The target is a DUF1971 domain-containing protein from Rhodobacterales, or possibly one domain of it: MTDMLPKNAVHYATSRFTHETLPDKLRKDHSTKAGVWGLLVVQSGELLLRREDKEDFVITAGEVAVFAPQEVHSIEAMDNVEFEVQFHRQEAPDAA

The starting design is a helical minibinder of 87 residues: NLSAAQYIHAFRMLMAYEVDEPDEEIMRKMDRLTRLVNQGPGAYDEAYEVAKEIAELARGKMSEEAREEAQEILEKIKKAIEAEKAQ

Predicted complex (target, then binder):
């Protein structure tokens, strides 16, 4: 429940990685900008998601985890992991 | 060494993380980049050009460090495309 995307979030990018292709930026403490949510989806293997002020979470195949806008996090990838990050942006309601 | 597609994935991730308040044009080009990569290697030259356009449009919406990182990835995309054509 604490790892839910808001209803008004719209998907706008997905990037796929392995333990070999995971950018160094994700291995270090980092955060998304305001309004940007991330959904971690593991296809195989394991990831460790570290989030400030939360317990570490090991994500395995078939599981998902969410990081919230501006939430400081880092990712540790195990050998042979395959995963993707699905980015969603919260937009303001229709301005019309 | 990564494939052209893998570097394009890294570029899209960097933009998604680092660009503050992307406007509609940036968002449309991100979507176009996704479609071009999905078409396969024949579209990678155009994908590279679209990636460059995204980075230029977003220059004022990301840190200097992120701009430098974007340029490094763009160079790697170009080199990977050229290497894959030579095979």
């Amino acid at each position: 429940m604490t790892d839910m995307l808001p209803k008004n979030a719209v998907h706008y990018a997905t990037s796929r990685f392995t333990h070999e292709t995971l950018p160094d930026k994700l291995r270090k403490d980092h955060s998304t900008k305001a309004g940007v949510w991330g959904l971690l989806v593991v296809q195989s293997g394991e990831l460790l998601l570290r989030r400030e002020d939360k317990e570490d979470f090991v994500i395995t195949a078939g599981e998902v985890a969410v990081f919230a806008p501006q939430e400081v996090h880092s990712i540790e990838a195990m050998d042979n992991v395959e995963f993707e990050v699905q980015f969603h942006r919260q937009e303001a309601p229709d301005a019309a | 060494n990564l494939s052209a597609a893998q570097y394009i994935h890294a570029f899209r991730m960097l933009m998604a993380y680092e660009v503050d308040e992307p406007d509609e044009e940036i968002m449309r080009k991100m979507d176009r980049l996704t479609r071009l990569v999905n078409q396969g290697p024949g579209a990678y030259d155009e994908a590279y050009e679209v990636a460059k356009e995204i980075a230029e449009l977003a220059r004022g919406k990301m840190s200097e460090e992120a701009r430098e990182e974007a340029q490094e990835i763009l160079e790697k995309i170009k080199k990977a495309i050229e290497a894959e054509k030579a095979q």

The site on the target comprises a strand running from Val10 to Phe17, a stretch from Thr21 to Leu26, a loop from His30 to Gly35, and the strand residues Val36, Phe67, His73, Phe87 and Arg89. The binder meets it mainly with its first two helices and the loop between them. All structures and binding effects described here come from computation, not experiment. Each variant is built on the running best and compared with it.

The replacement D31S ranks far better than the starting design and becomes the running best. In the binder's second helix, Asp31 has no steady partner, whereas Ser31 forms a backbone-to-backbone hydrogen bond with target Tyr12. A few contacts of the first helix loosen. Since the new bond uses no side-chain atoms, the benefit is probably indirect: removing a charge may let the helix settle against the strand.

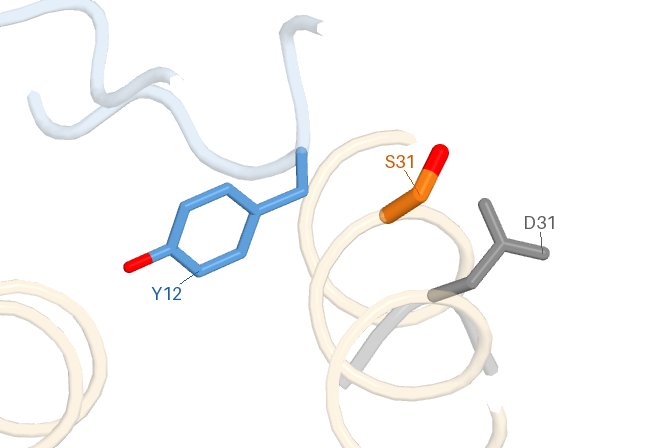
D31S beside target Tyr12, with the old side chain gray, the new one orange and the target's residues blue. In every panel, a dashed line is a polar contact in that particular model; the text counts only contacts that most of the models share.

E21Q is predicted to be tolerated, with no gain, and is not kept. Glutamate and glutamine at this binder loop position both only graze target Arg89, so the negative charge appears to contribute little.

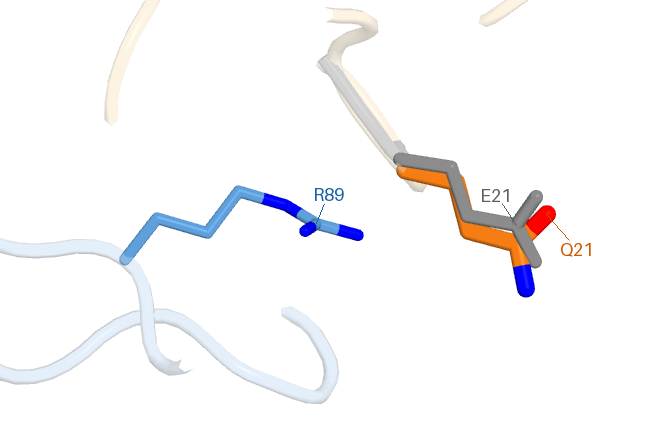
E21Q near target Arg89.

With M13I+E18S+P22M, the modelled interface deteriorates sharply, and no reliable pose is found. In the running best, binder Met13 lies against target Phe17, Pro23 and Leu26, Glu18 forms a salt bridge with target Lys25, and Pro22 rests on target Arg89. A branched isoleucine, a lost charge and a less rigid loop could each be responsible.

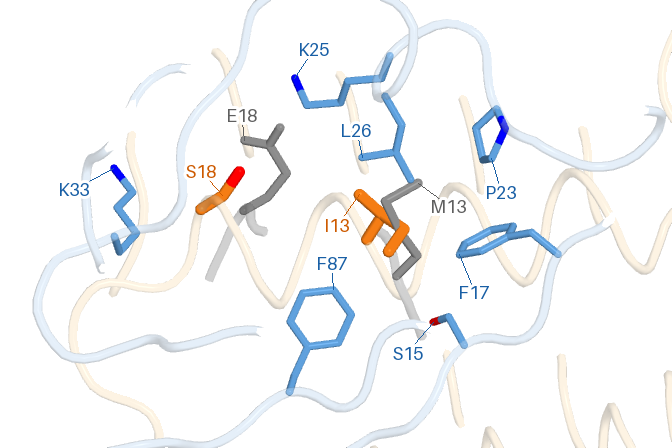
M13I and E18S with target Phe17, Pro23, Lys25 and Leu26.

A16R+E21W+M30F likewise ranks far worse and yields no dependable complex. Binder Ala16 normally sits against target Phe87, and Met30 against target Tyr12 and Ala13. All three replacements add bulk, and arginine brings a charge to a nonpolar contact, so crowding is a plausible cause, although no single change is isolated.

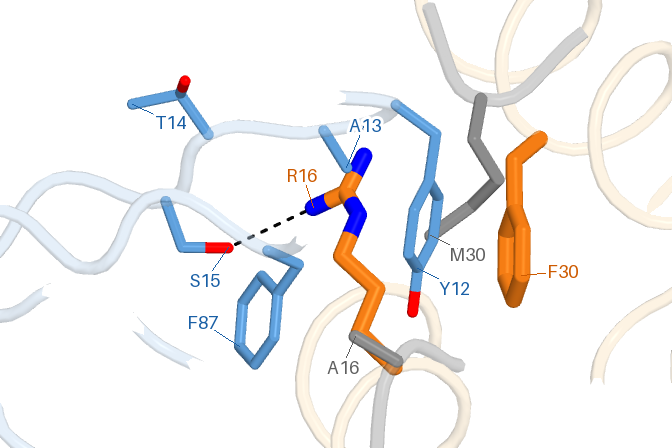
A16R and M30F with target Tyr12, Ala13 and Phe87.

T34E is predicted to be severely damaging. Thr34, in the binder's second helix, hydrogen-bonds to the backbone of target Thr14, which glutamate scarcely reaches. The bonds from binder Ser31 to target Tyr12 and from binder His9 to target Arg16 also disappear, despite new contacts elsewhere. A short side chain able to donate a hydrogen bond seems to suit this strand edge better than a long carboxylate.

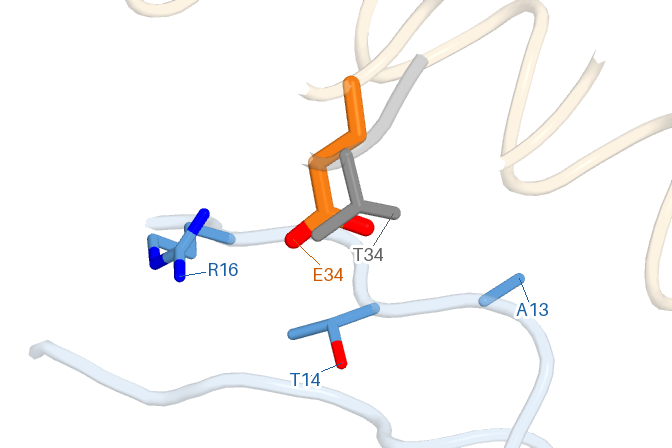
T34E beside target Ala13, Thr14 and Arg16.

The variant L14A+A16G ranks far worse, and its placement on the target is uncertain. Binder Leu14 only brushes target Lys25, but Ala16 supplies a methyl group against target Phe87. Glycine removes that group and tends to destabilize helices, while trimming the leucine may cost the binder some packing of its own.

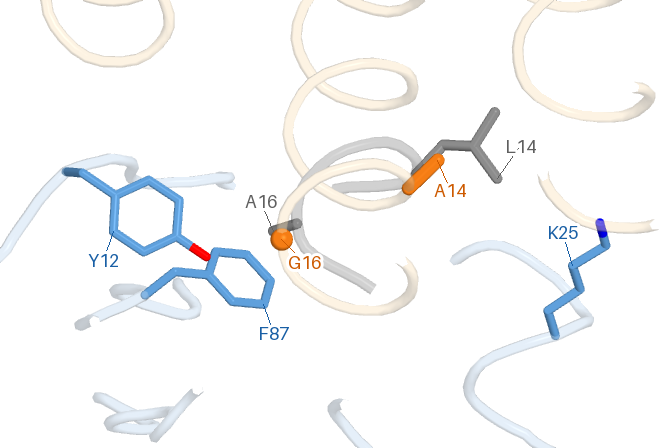
A16G and L14A with target Tyr12, Lys25 and Phe87.

H9Q+R28A improves the modelled interface, and both replacements are carried forward. Gln9, in the binder's first helix, reproduces the histidine's packing and hydrogen bonds with target Ser15 and Arg16. Binder position 28 has no lasting target contact as either residue. Apart from binder Leu14 returning to target Lys25, the contacts offer little explanation for the gain.

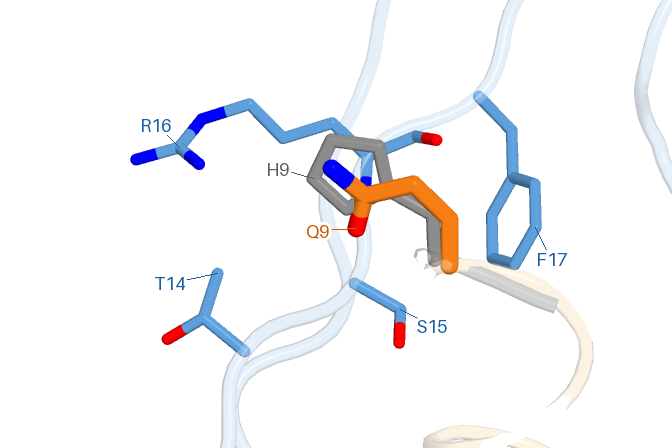
H9Q with target Ser15 and Arg16.

D20G+E21N+E24D ranks better and is adopted as the running best. Binder Gly20 touches the target only lightly, as the aspartate did, but Asn21 now packs against target Ala34 and pairs with its backbone. Asp24, at the start of the second helix, forms a salt bridge with target Arg89 that the glutamate lacked. Binder Glu18 gains a bridge to target Lys33, while Pro22 and Met27 reach target Tyr12 and Val10, respectively. Glycine and asparagine readily adopt unusual backbone angles and may let the loop fit more closely, though the credit belongs to the set.

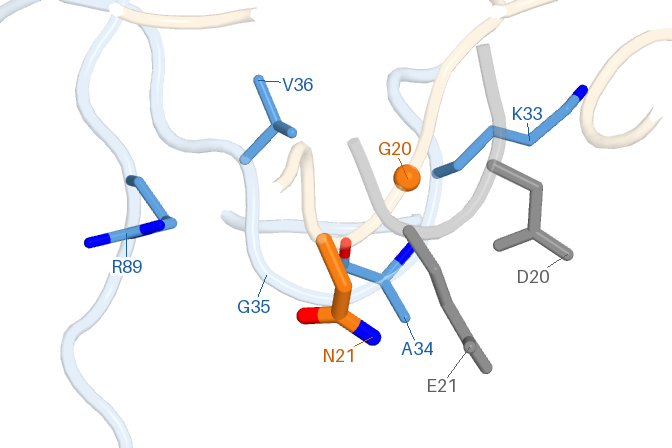
E21N and D20G with target Lys33, Ala34, Val36 and Arg89.

Under E18D, the modelled interface deteriorates greatly. The shorter acid bridges to target Lys25 in place of Lys33. Further along the binder's first helix, Gln6 leaves target Thr21 and Gln9 loses its hold on target Ser15. Charge alone is evidently insufficient, and glutamate's longer reach or greater helix propensity may keep this helix seated.

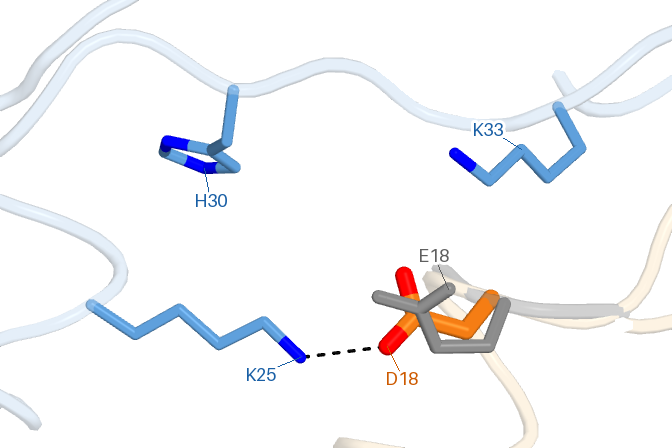
E18D with target Lys25, His30 and Lys33.

A16N+Y17R+E18Y is predicted to be highly damaging, leaving no convincing pose. Binder Tyr17 ordinarily fills a pocket lined by target Leu26, His30, Ser31, Thr32, Phe67, His73 and Phe87, and hydrogen-bonds to His73. Arginine is probably a poor match for this largely aromatic setting, but the variant also makes position 16 polar and removes the acid at 18.

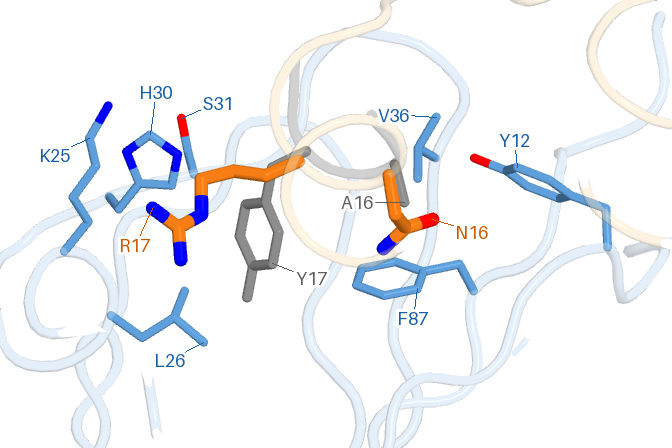
Y17R and A16N, with the variant laid onto the earlier design's pose, near target Leu26, His30 and Phe87.

G20N+D23W also ranks far worse and cannot be placed with confidence. Neither binder loop residue does more than skim the target, Gly20 near Lys33, Ala34 and Val36, and Asp23 near Arg89. The loss may therefore arise from the loop's shape, which could depend on glycine's flexibility or on aspartate capping the next helix.

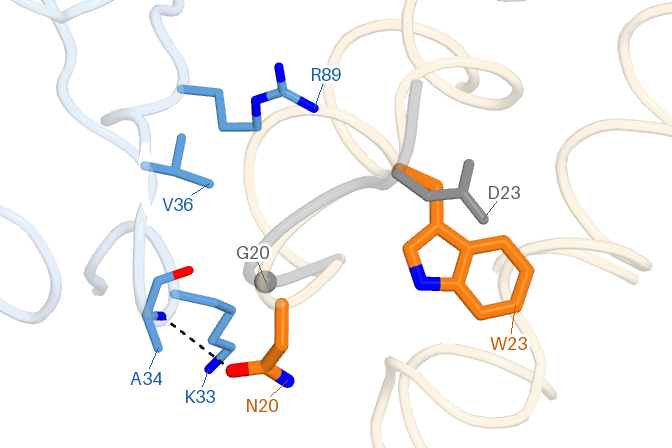
G20N and D23W with target Lys33, Ala34, Val36 and Arg89.

R12L is predicted to be advantageous and joins the running best. Binder Arg12 hydrogen-bonds to the backbone of target Thr14 but lies close to target Arg16, another positive charge. Leucine gives up the bond and only skirts target residues 13 to 15, while binder Thr34 regains its bond to Thr14 and packs against it. Relief of the repulsion may outweigh the lost contact.

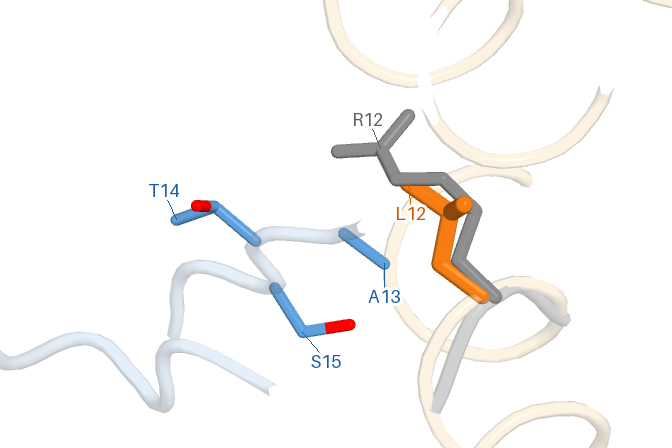
R12L beside target Ala13, Thr14 and Ser15.

M13F+Y17Q+S31D ranks worse. Binder Phe13 keeps the methionine's contacts and adds target Lys25 and Phe87, but Gln17 makes only glancing contact with the pocket and loses the bond to target His73. Binder Asp31 retains the backbone bond to target Tyr12, so that bond does not require serine. The underfilled pocket is a likely cause, and the restored charge at 31 may contribute.

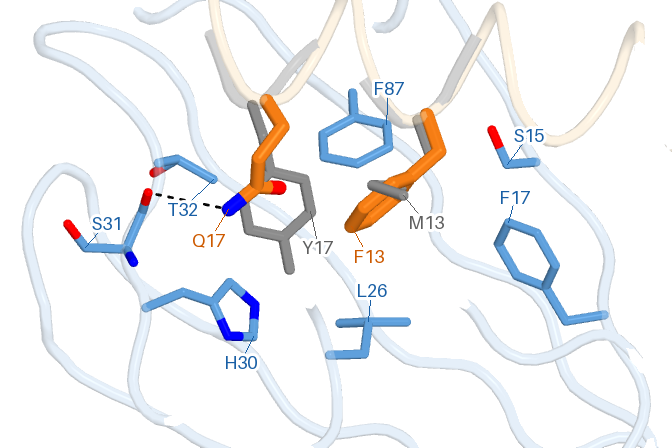
Y17Q and M13F with target Phe17, Leu26, His30 and Phe87.

For S31F+E69M, the ranking is essentially unchanged, and the running best stands. Binder Phe31 keeps the backbone bond and adds packing on target Tyr12. In the fourth helix, Met69 forfeits the glutamate's salt bridge to target Lys25, which binder Glu18 now engages. Either both replacements are mild or their effects cancel.

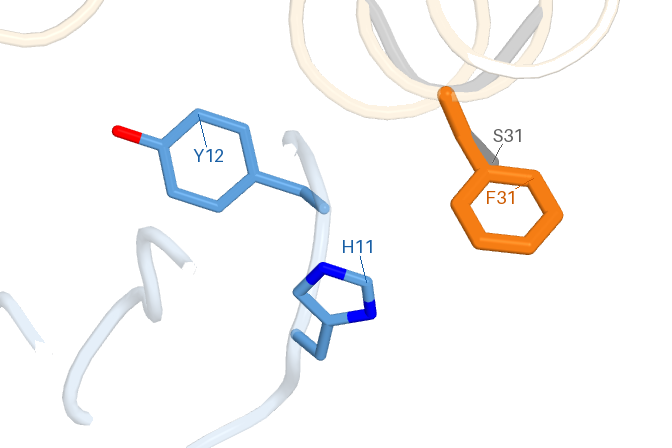
S31F beside target His11 and Tyr12.

The modelled interface deteriorates markedly with E18H+P22F+S31Y. Binder His18 loses the salt bridge to target Lys33. Phe22 abandons the proline's packing on target Tyr12 and Arg89 and its backbone bond to Arg89, and binder Asn21 separates from target Ala34. Since Tyr31 behaves much like the phenylalanine just tolerated, the changes at 18 and 22 are the likelier causes.

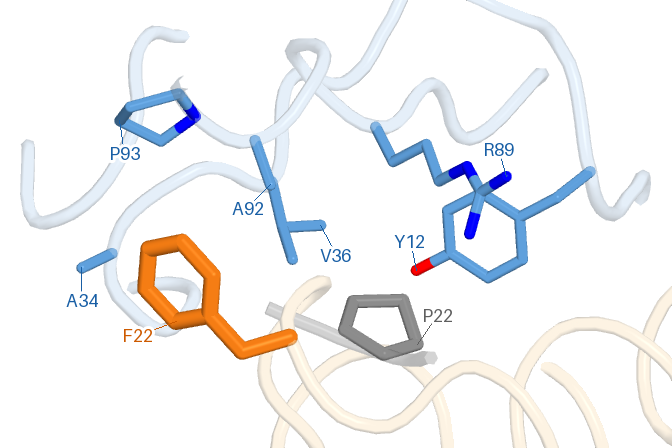
P22F with target Tyr12, Ala34, Val36 and Arg89.

N21G ranks about level with the running best and is not retained. Glycine loses both the packing and the backbone bond with target Ala34. These contacts thus seem dispensable, which suggests that the earlier gain around the binder loop did not rest on them alone.

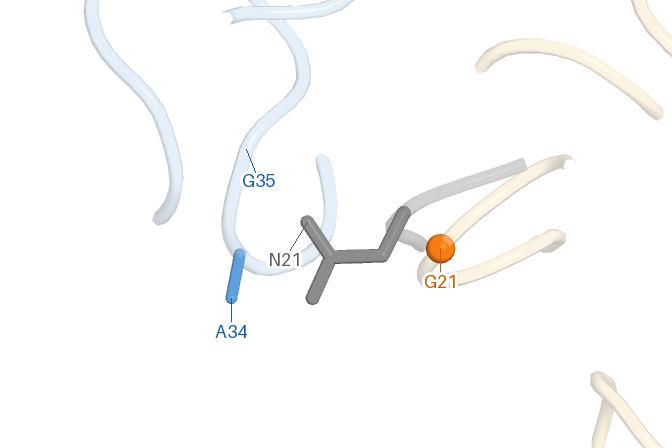
N21G beside target Ala34 and Gly35.

L12Y+D23N is predicted to be strongly damaging. The new tyrosine packs on target Ala13 and bonds to the backbone of target Thr14, while binder Asn23 remains marginal to target Arg89. Despite other added contacts, binder Gln6 leaves target Thr21 and Gln9 loses its bonds to target Ser15 and Arg16. The larger ring may displace the first helix, although an effect of losing Asp23 cannot be excluded.

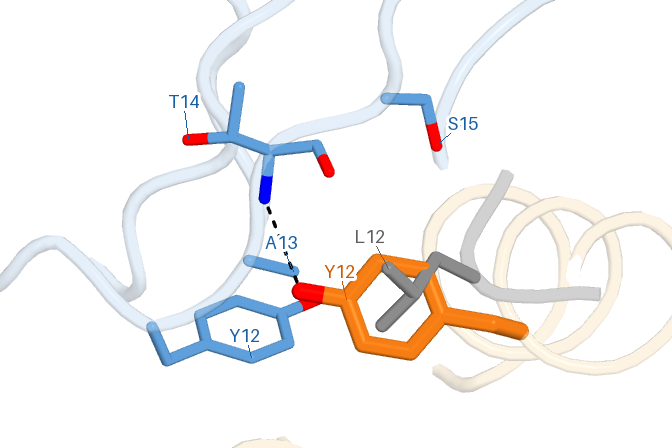
L12Y with target Tyr12, Ala13, Thr14 and Ser15.

A10L is predicted to be tolerated but brings no advantage, so alanine stays. Leucine in the binder's first helix packs against target Phe17 and Pro23, where alanine hardly reaches Phe17. Binder Tyr17 and Glu18 also gain polar contacts with target His30 and Lys25, respectively. Why these additions bring no gain is unclear.

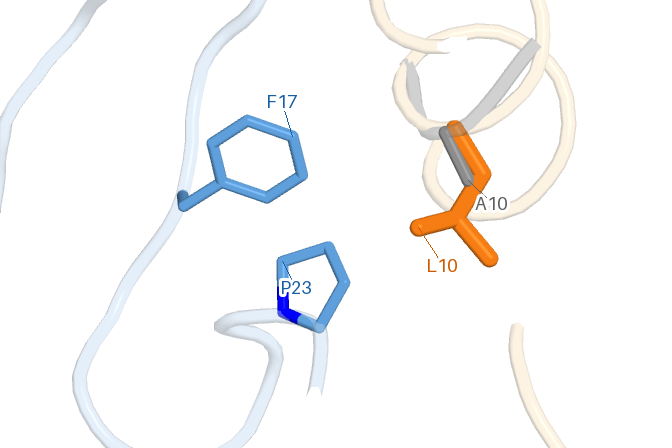
A10L against target Phe17 and Pro23.

The best design overall carries H9Q+R12L+D20G+E21N+E24D+R28A+D31S, ranks far better than the start and has a confidently predicted interface: NLSAAQYIQAFLMLMAYEVGNPDDEIMAKMSRLTRLVNQGPGAYDEAYEVAKEIAELARGKMSEEAREEAQEILEKIKKAIEAEKAQ

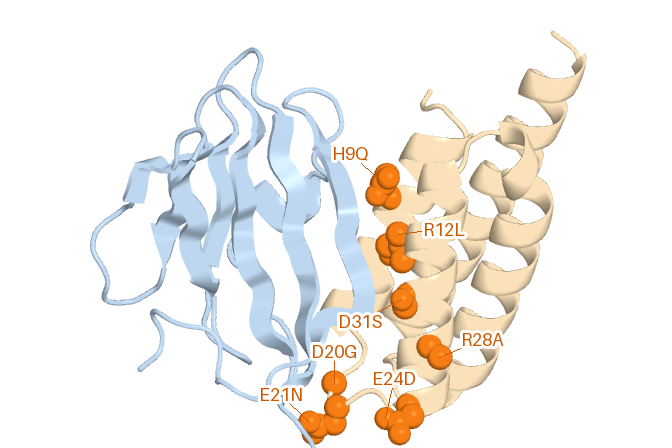
The final complex, with the target pale blue, the binder pale orange and the side chains that differ from the start as orange spheres.

For this target, the predictions favor a first helix that offers a tyrosine at binder position 17 to the pocket around target His73, a nonpolar Met13 to target Phe17, Pro23 and Leu26, and a small Ala16 to target Phe87, though these positions were varied only in combination. Along the target strand, they favor Gln9 against Ser15 and Arg16, leucine over arginine at binder position 12, an uncharged residue at 31 and a hydrogen-bonding threonine at 34, with Met27 and Met30 covering target Tyr12. Binder Glu18, Asp24 and Glu69 complement target Lys33, Arg89 and Lys25, and the loop fares best with Gly20, Pro22 and Asp23 in place, while positions 10 and 21 are more permissive. The predictions weigh against shortening Glu18, placing glutamate at 34, setting a positive charge beside target Arg16, and combinations that underfill the tyrosine pocket or add bulk at binder positions 16, 22 or 23.